Designing an antibody against an SHSP domain-containing protein

The target is an SHSP domain-containing protein from Bacteroidota: MSKKNVSKVKTYRYKDLSFPVSDNDDVYVEVKFKSNADIAATAINVPGPNDKEIEDSGIEVIGKGKDLRSEMTSIVTVVMFPSPVDDNIAMDYFINGKLIVSHDNPKTESENPIVVLLVKFPKL

The starting antibody Fv, with heavy (HC) and light (LC) chains each numbered sequentially, is: VH: EVQLQQSGPELVKPGASVKMSCKASGYTFTSYLMHWVKQKPGQGLEWIGYIWAALDITKYNEKFKGKATLTSDKSSSTAYMELSSLTSEDSAVYYCARIQGKGYWGQGTLVTVSA VL: DIVMTQSPATLSVTPGDRVSLSCRASQSISDDVHWYRQKSHESPRLLIKYAKYRISGIPSRFSGSGSGSDFTLSINSVEPEDVGVYYCQNFLDYPLTFGSGTKLEIK

Here is the predicted structure of the unmutated complex.
């Protein structure tokens, strides 16, 4: 049985992520995009109106702990036009300086991954 | 296009202080750490610290605590470093750098401490 | 502090030579190492991030390898423009630390 075509969009889901924070903590997300691509765009959807975006690598404040508890926060990275010389697509995700997900997929599995993190912020 | 433009060279006397600037353009200033690096003439690179302007968070190499003070101005997208109690050991080129992503470095600010 | 040890200190070569520059970390840093080249009177230029990912615009003759504590920057055919000092850098943990550099010279 042949493997699926690498050009297919594959979604990689990291569910049930939990990051306890105090009500008054500033919560910030960092993406370290390790490989290379023309487009590596991260959308951060939080409860309320303060959604954020990161191009390539970057850090964004997403809110206070108390404001993030009501619903899940989604962090979604879309990668397009990865460098032809890289064998892998890789990025690391941090919340408040702590690594929460390290993603790495071979391009033979997907050249256009969608990486989805679903995060809750329970009271510390 | 990302650019980091540093202030010009400084000739200063021992015991004085100097404050240099690094103006960032072509990207969202608050979305990245600004690092500072020292290079003495003919020598290697030493990390001084960073500032994250979004929350005014700084982190220092212990070696430079009390020597260097990092600040920023979000409205002008400018990071600053002040060096105090200057000695001949502080004579160096000082770089600002955005290390995250593709790596961007300023052109350097030469500080010469001379009696 | 993580110590980054580079060897050799100086490397004198003829254009077209294949060279390898070594960098050893005092503890495992996974793939959290960056490689820079600094030409005379210029700022450092990032060549390779995270041990092996070549930055856009860097010639294909440059490659990086290694994981853990031993890392190599390779130039498969040295050109005259490659003269400069090459630094590896720990990017795992603070303080960020650089190796002492390898100076690449043309005979």
């Amino acid at each position: 049985m042949s493997k699926k075509n690498v050009s297919k969009v594959k979604t990689y889901r990291y569910k049930d992520l939990s990051f306890p924070v105090s009500d008054n903590d500033d919560v910030y997300v960092e993406v370290k995009f390790k490989s290379n691509a023309d487009i590596a765009a991260t959308a951060i959807n939080v409860p309320g109106p303060n959604d954020k975006e990161i191009e390539d690598s970057g850090i964004e404040v997403i809110g206070k702990g108390k404001d993030l508890r009501s619903e899940m926060t989604s962090i979604v990275t879309v990668v397009m036009f990865p460098s032809p010389v890289d064998d892998n697509i890789a990025m690391d995700y941090f919340i408040n300086g702590k690594l929460i997900v390290s993603h790495d997929n071979p391009k033979t599995e997907s050249e256009n991954p969608i990486v989805v993190l679903l995060v809750k912020f329970p009271k510390l | 296009e990302v650019q980091l433009q540093q202030s010009g060279p400084e000739l200063v006397k021992p015991g004085a202080s100097v404050k240099m600037s690094c103006k960032a353009s072509g990207y969202t200033f608050t979305s990245y750490l600004m690092h500072w690096v020292k290079q003495k003439p003919g020598q290697g690179l030493e990390w001084i610290g960073y500032i994250w302007a979004a929350l005014d968070i700084t982190k220092y190499n212990e070696k430079f605590k009390g020597k260097a003070t990092l600040t920023s101005d979000k409205s002008s997208s400018t990071a600053y470093m002040e060096l105090s109690s200057l000695t001949s050991e502080d004579s160096a080129v000082y770089y600002c750098a955005r290390i995250q992503g593709k790596g961007y470095w300023g052109q350097g600010t030469l500080v010469t401490v001379s009696a | 502090d993580i110590v980054m040890t580079q060897s050799p200190a100086t490397l004198s070569v003829t254009p077209g030579d294949r060279v390898s520059l070594s960098c050893r970390a005092s503890q495992s840093i996974s793939d959290d190492v960056h490689w820079y080249r600094q030409k005379s009177h210029e700022s450092p230029r990032l060549l390779i991030k995270y041990a092996k990912y070549r930055i856009s615009g860097i010639p294909s003759r440059f490659s990086g390898s290694g994981s853990g504590s031993d890392f190599t920057l390779s130039i498969n055919s040295v050109e005259p423009e490659d003269v400069g000092v090459y630094y590896c850098q720990n990017f795992l943990d603070y303080p960020l630390t650089f190796g002492s550099g390898t100076k690449l010279e043309i005979k």

All structures and binding changes here are predicted by a computer model, not measured.

What happens if the starting design, our template, takes HC Gln100→Leu and LC Tyr50→Trp? Predicted affinity is lower. HC Gln100 hydrogen-bonds to the target's Glu30, which leucine cannot do; it rests against the target's Lys32 and Ser57 instead. The tryptophan keeps the tyrosine's contact with target Lys34 and also reaches Lys32. Extra packing evidently does not guarantee a gain, though either mutation could be responsible.

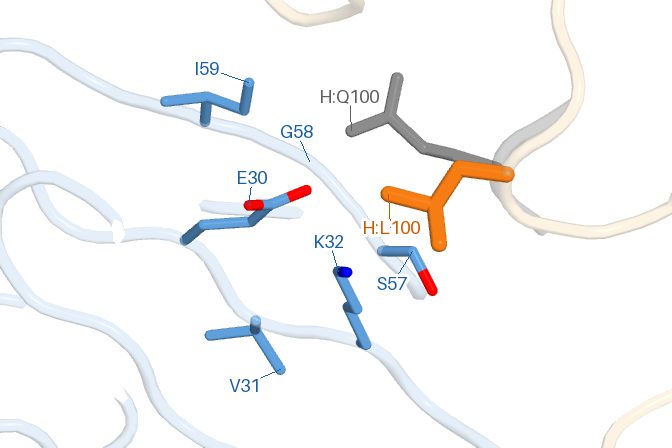
HC Gln100→Leu near target Glu30, Lys32 and Ser57, with the old side chain gray, the new one orange and target residues blue. The close-ups each come from a single predicted structure, whose polar contacts are dashed; only those that persist from model to model count as bonds in the text.

How about HC Ser31→Asp with LC Tyr50→Phe? Computed binding goes down sharply. The serine, in CDR-H1, hydrogen-bonds to the target's Glu60. Aspartate keeps the backbone hydrogen bond to target Ile59 but sets one negative charge beside another, a likely source of repulsion. The phenylalanine still lies against target Lys34, and both it and LC Phe91 now pack against Lys32.

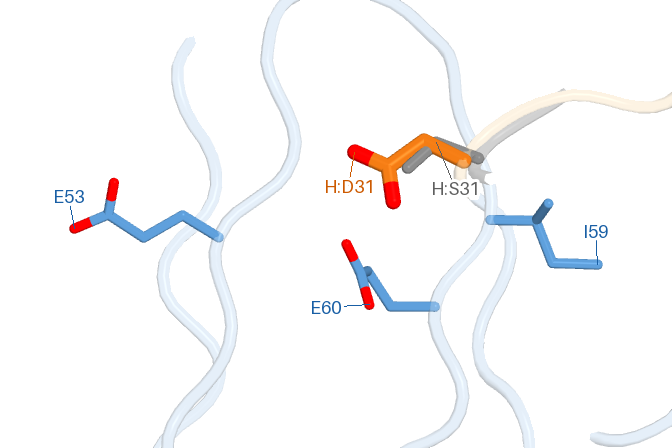
HC Ser31→Asp with target Glu53, Ile59 and Glu60.

What do HC Thr30→Gln and HC Gly101→Arg do together? This mutant is expected to be a much weaker binder. Glutamine loses the threonine's faint contact with target Ile59. The glycine in CDR-H3 only brushes the target's Asp56 and Ser57, whereas arginine forms a salt bridge with Asp56. Meanwhile, LC Asp32 comes close to the like-charged target Asp92. The contacts do not readily explain so large a loss; perhaps the loop needs glycine's flexibility.

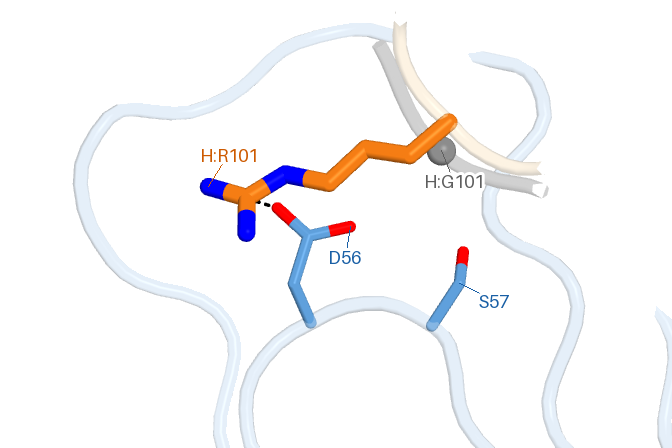
HC Gly101→Arg with target Asp56 and Ser57.

Suppose we pair HC Tyr32→Arg with LC Lys52→Trp? Predicted affinity is far lower, and the model cannot place the antibody reliably, so the new contacts are unknown. In the template, HC Tyr32 hydrogen-bonds to the backbone of target Glu55 and Ser57 and lies against Ser57 and Gly58, while LC Lys52 merely grazes target Asn88. Losing the well-connected tyrosine is the likelier cause, although the bulky tryptophan may contribute.

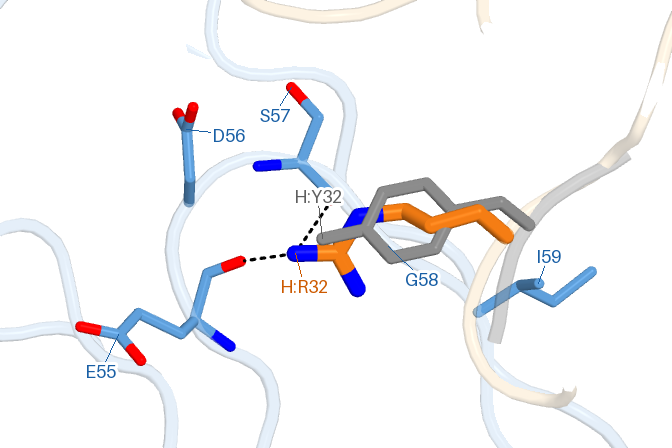
HC Tyr32→Arg with target Glu55, Ser57 and Gly58.

What follows from HC Leu33→Val and LC Asp31→Tyr? Computed binding goes down. The leucine packs against the target's Ile59, which the shorter valine scarcely reaches. In CDR-L1, the aspartate's salt bridge to target Lys34 gives way to a tyrosine with no stable partner. New packing by HC Ile57 on target Tyr28 and HC Gln100 on target Lys32 apparently does not compensate.

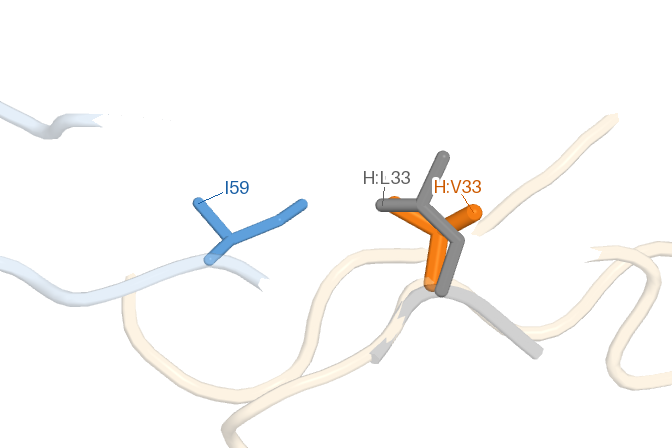
HC Leu33→Val with target Ile59.

And if CDR-L2 takes both LC Tyr50→Leu and LC Tyr53→Asn? We expect a much weaker binder. Both tyrosines lie against the target's Lys34, and LC Tyr53 also covers target Ser35 and Asp86. Leucine contacts Lys34 and Ser35, while asparagine meets target Asn36 and hydrogen-bonds to Ser83 and Asp86. But the antibody shifts, and despite some new packing elsewhere, HC Tyr32 loses its hold on target Ser57 and Gly58. The two rings may help seat the whole antibody.

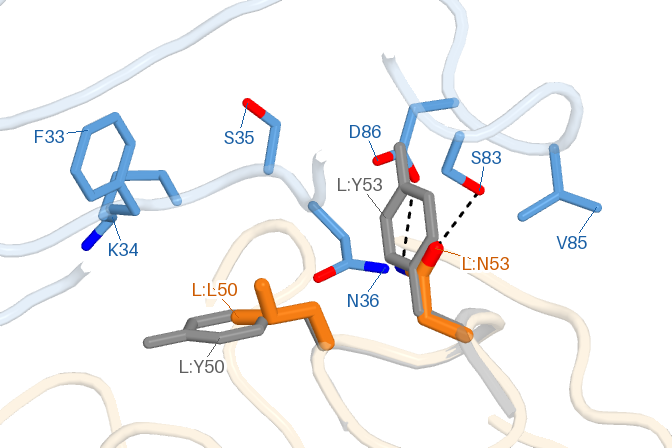
LC Tyr50→Leu and LC Tyr53→Asn with target Lys34, Ser35, Asn36, Ser83 and Asp86, the old binder overlaid on the new pose.

Where do HC Trp52→Phe and LC Phe91→Ala take us? Predicted affinity is about the same, and the template stays. In CDR-H2, phenylalanine covers the same hydrophobic target residues as tryptophan, Tyr28, Ile59 and Val61, so a smaller ring seems sufficient. Alanine gives up only a glancing contact with target Lys32. Hydrogen bonds to the backbone of target Glu55 and Ser35 also go, with no evident net cost.

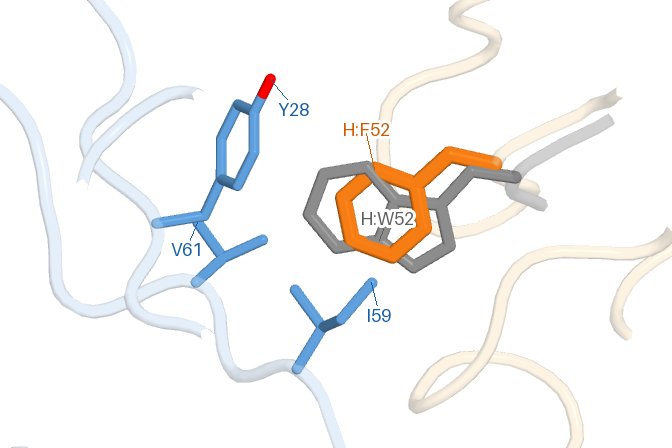
HC Trp52→Phe with target Tyr28, Ile59 and Val61.

What about HC Ser31→Tyr with HC Ile57→Val? Computed binding falls steeply. Tyrosine packs against the target's Glu53, Ile54 and Glu60 and hydrogen-bonds to the Glu53 backbone, but the serine's bond to Glu60 is gone. LC Lys49 also loses its hydrogen bond to target Asn36. Neither side chain at HC position 57 makes a steady contact, so suspicion falls on the tyrosine.

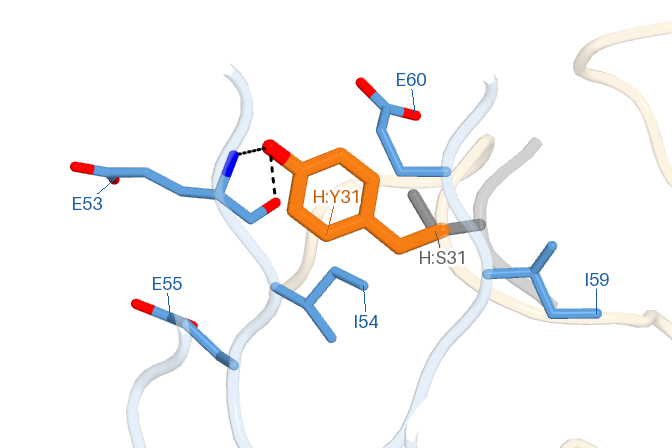
HC Ser31→Tyr with target Glu53, Ile54, Ile59 and Glu60.

How does HC Ser31→Thr fare alongside LC Asp31→Tyr? Predicted affinity is much lower. Threonine has a hydroxyl too, yet it keeps only the backbone bond to target Ile59 and misses Glu60, perhaps because its methyl group restricts how it turns. The tyrosine again gives up the salt bridge to target Lys34, and bonds to the backbone of target Glu55 and Ser35 disappear. Both mutations may share the cost.

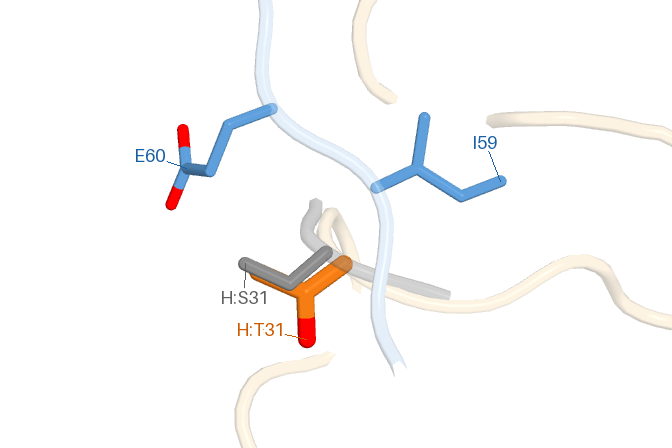
HC Ser31→Thr with target Ile59 and Glu60.

What comes of HC Ser31→Met with HC Ala54→Gly? The mutant is expected to be a weaker binder. Methionine keeps the backbone bond to target Ile59 and packs against Ile54, but cannot replace the hydrogen bond to Glu60. Glycine loses the alanine's light touch on target Val61. Every replacement for HC Ser31 has forfeited the Glu60 bond, which suggests that it matters, though each came with a second mutation.

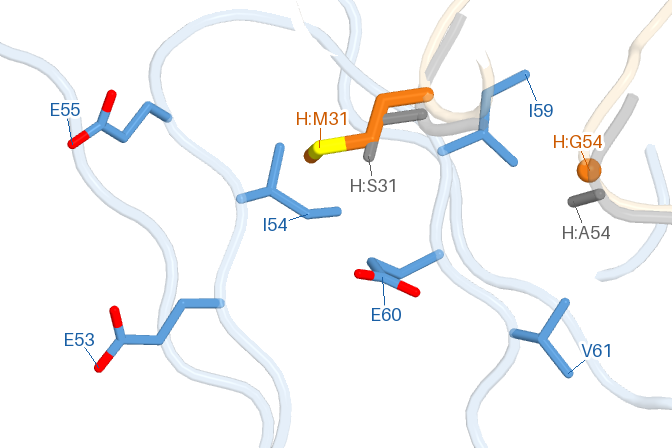
HC Ser31→Met and HC Ala54→Gly with target Ile54, Ile59, Glu60 and Val61.

What happens with LC Ile55→Leu and LC Phe91→Glu? Predicted affinity is higher, and this mutant becomes the template. Leucine, like isoleucine, only skims the target's Asn36. In CDR-L3, however, a ring that hardly met target Lys32 becomes a carboxylate that forms a salt bridge with it. That pairing probably drives the gain, since the mutant with alanine here showed none. One possible drawback is that LC Asp32 now sits near target Asp92.

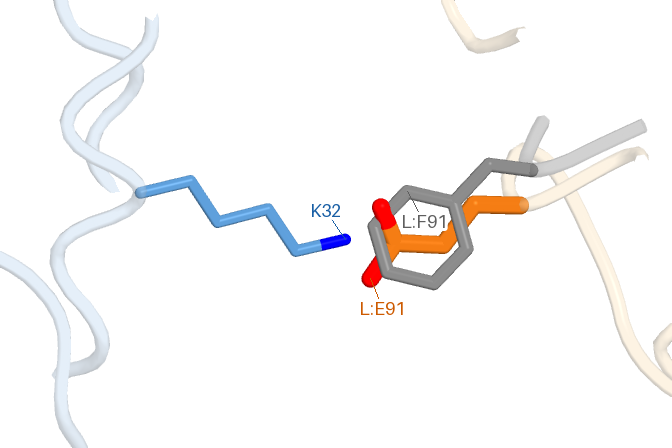
LC Phe91→Glu with target Lys32.

On this template, what do HC Lys102→Gly and LC Asp32→Asn do? Computed binding goes up, and both mutations join the template. The lysine only grazed the target's Asp56, and glycine makes no lasting contact. Asparagine has no steady partner either, but it is neutral at about the same size, removing the like-charge pairing with target Asp92. LC Tyr53 also gains packing and a hydrogen bond with target Asn88. Relieved repulsion is a plausible explanation, though the two mutations are not tested separately.

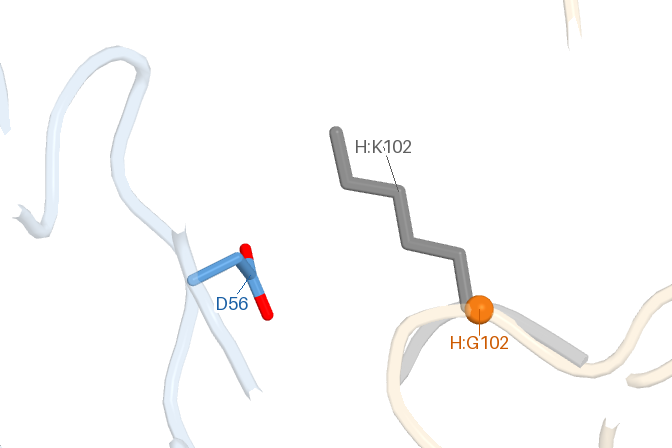
HC Lys102→Gly with target Asp56.

What should we expect from HC Ala53→Ser and LC Asp93→Glu? Predicted affinity is essentially unchanged, so neither is kept. Neither position holds a steady contact with the target before or after, and an added hydroxyl or a longer acid presumably has nothing to act on.

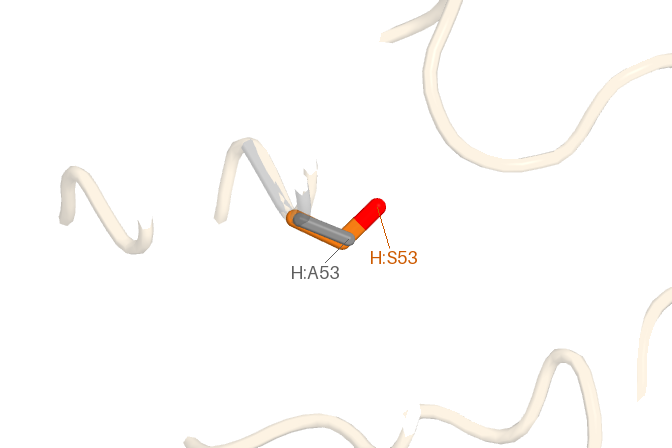
HC Ala53→Ser, with no target residue near enough to draw.

And HC Gln100→Asn with LC Asp31→Ala? Computed binding stays about level, and the template stands. In this template the glutamine only brushes target Glu30 and Ile59, and asparagine packs against Lys32 instead. Alanine removes the salt bridge to target Lys34. Hydrogen bonds to target Glu55 and Asn88 also go, while HC Leu55 gains contact with target Tyr28. The salt bridge therefore looks dispensable here, and its loss alone may not explain the mutants carrying LC Asp31→Tyr.

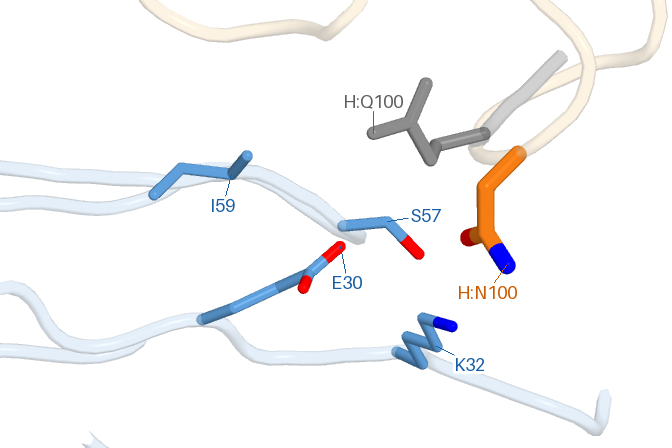
HC Gln100→Asn with target Glu30, Lys32 and Ile59.

The best design carries HC Lys102→Gly, LC Asp32→Asn, LC Ile55→Leu and LC Phe91→Glu. Its interface is modelled with confidence, and its predicted affinity is far higher than that of the starting antibody: VH: EVQLQQSGPELVKPGASVKMSCKASGYTFTSYLMHWVKQKPGQGLEWIGYIWAALDITKYNEKFKGKATLTSDKSSSTAYMELSSLTSEDSAVYYCARIQGGGYWGQGTLVTVSA VL: DIVMTQSPATLSVTPGDRVSLSCRASQSISDNVHWYRQKSHESPRLLIKYAKYRLSGIPSRFSGSGSGSDFTLSINSVEPEDVGVYYCQNELDYPLTFGSGTKLEIK

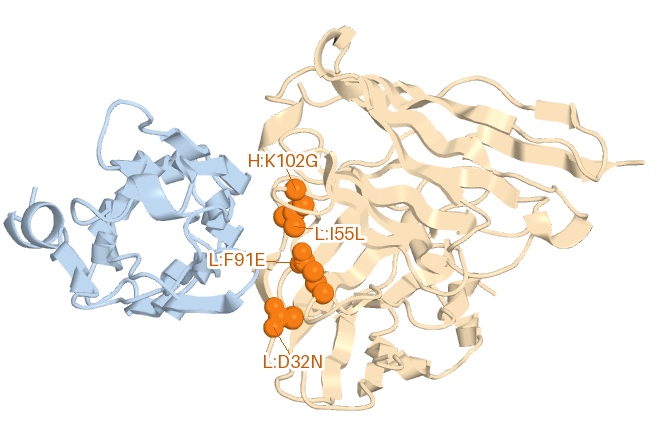
The final complex, with the target pale blue, the binder pale orange and side chains that differ from the start as orange spheres.

So what does this target want from a binder? Along its Glu55 to Glu60 stretch, the predictions favor a small hydrogen-bonding serine at HC 31 and a tyrosine at HC 32. Its hydrophobic patch of Tyr28, Ile59 and Val61 suits an aromatic ring at HC 52, either tryptophan or phenylalanine, flanked by leucines at HC 33 and HC 55. Around its Lys34 to Asn36 loop, they favor tyrosines at LC 50 and LC 53, with LC Lys49 and the backbone of LC Arg54 supplying hydrogen bonds.

For charge, the predictions favor glutamate at LC 91 facing the target's Lys32, and a neutral residue at LC 32 near its Asp92. They argue against acids beside the target's own acids, against replacing HC Ser31 or losing the interface tyrosines, and, less certainly, against large side chains at HC 101 and LC 31.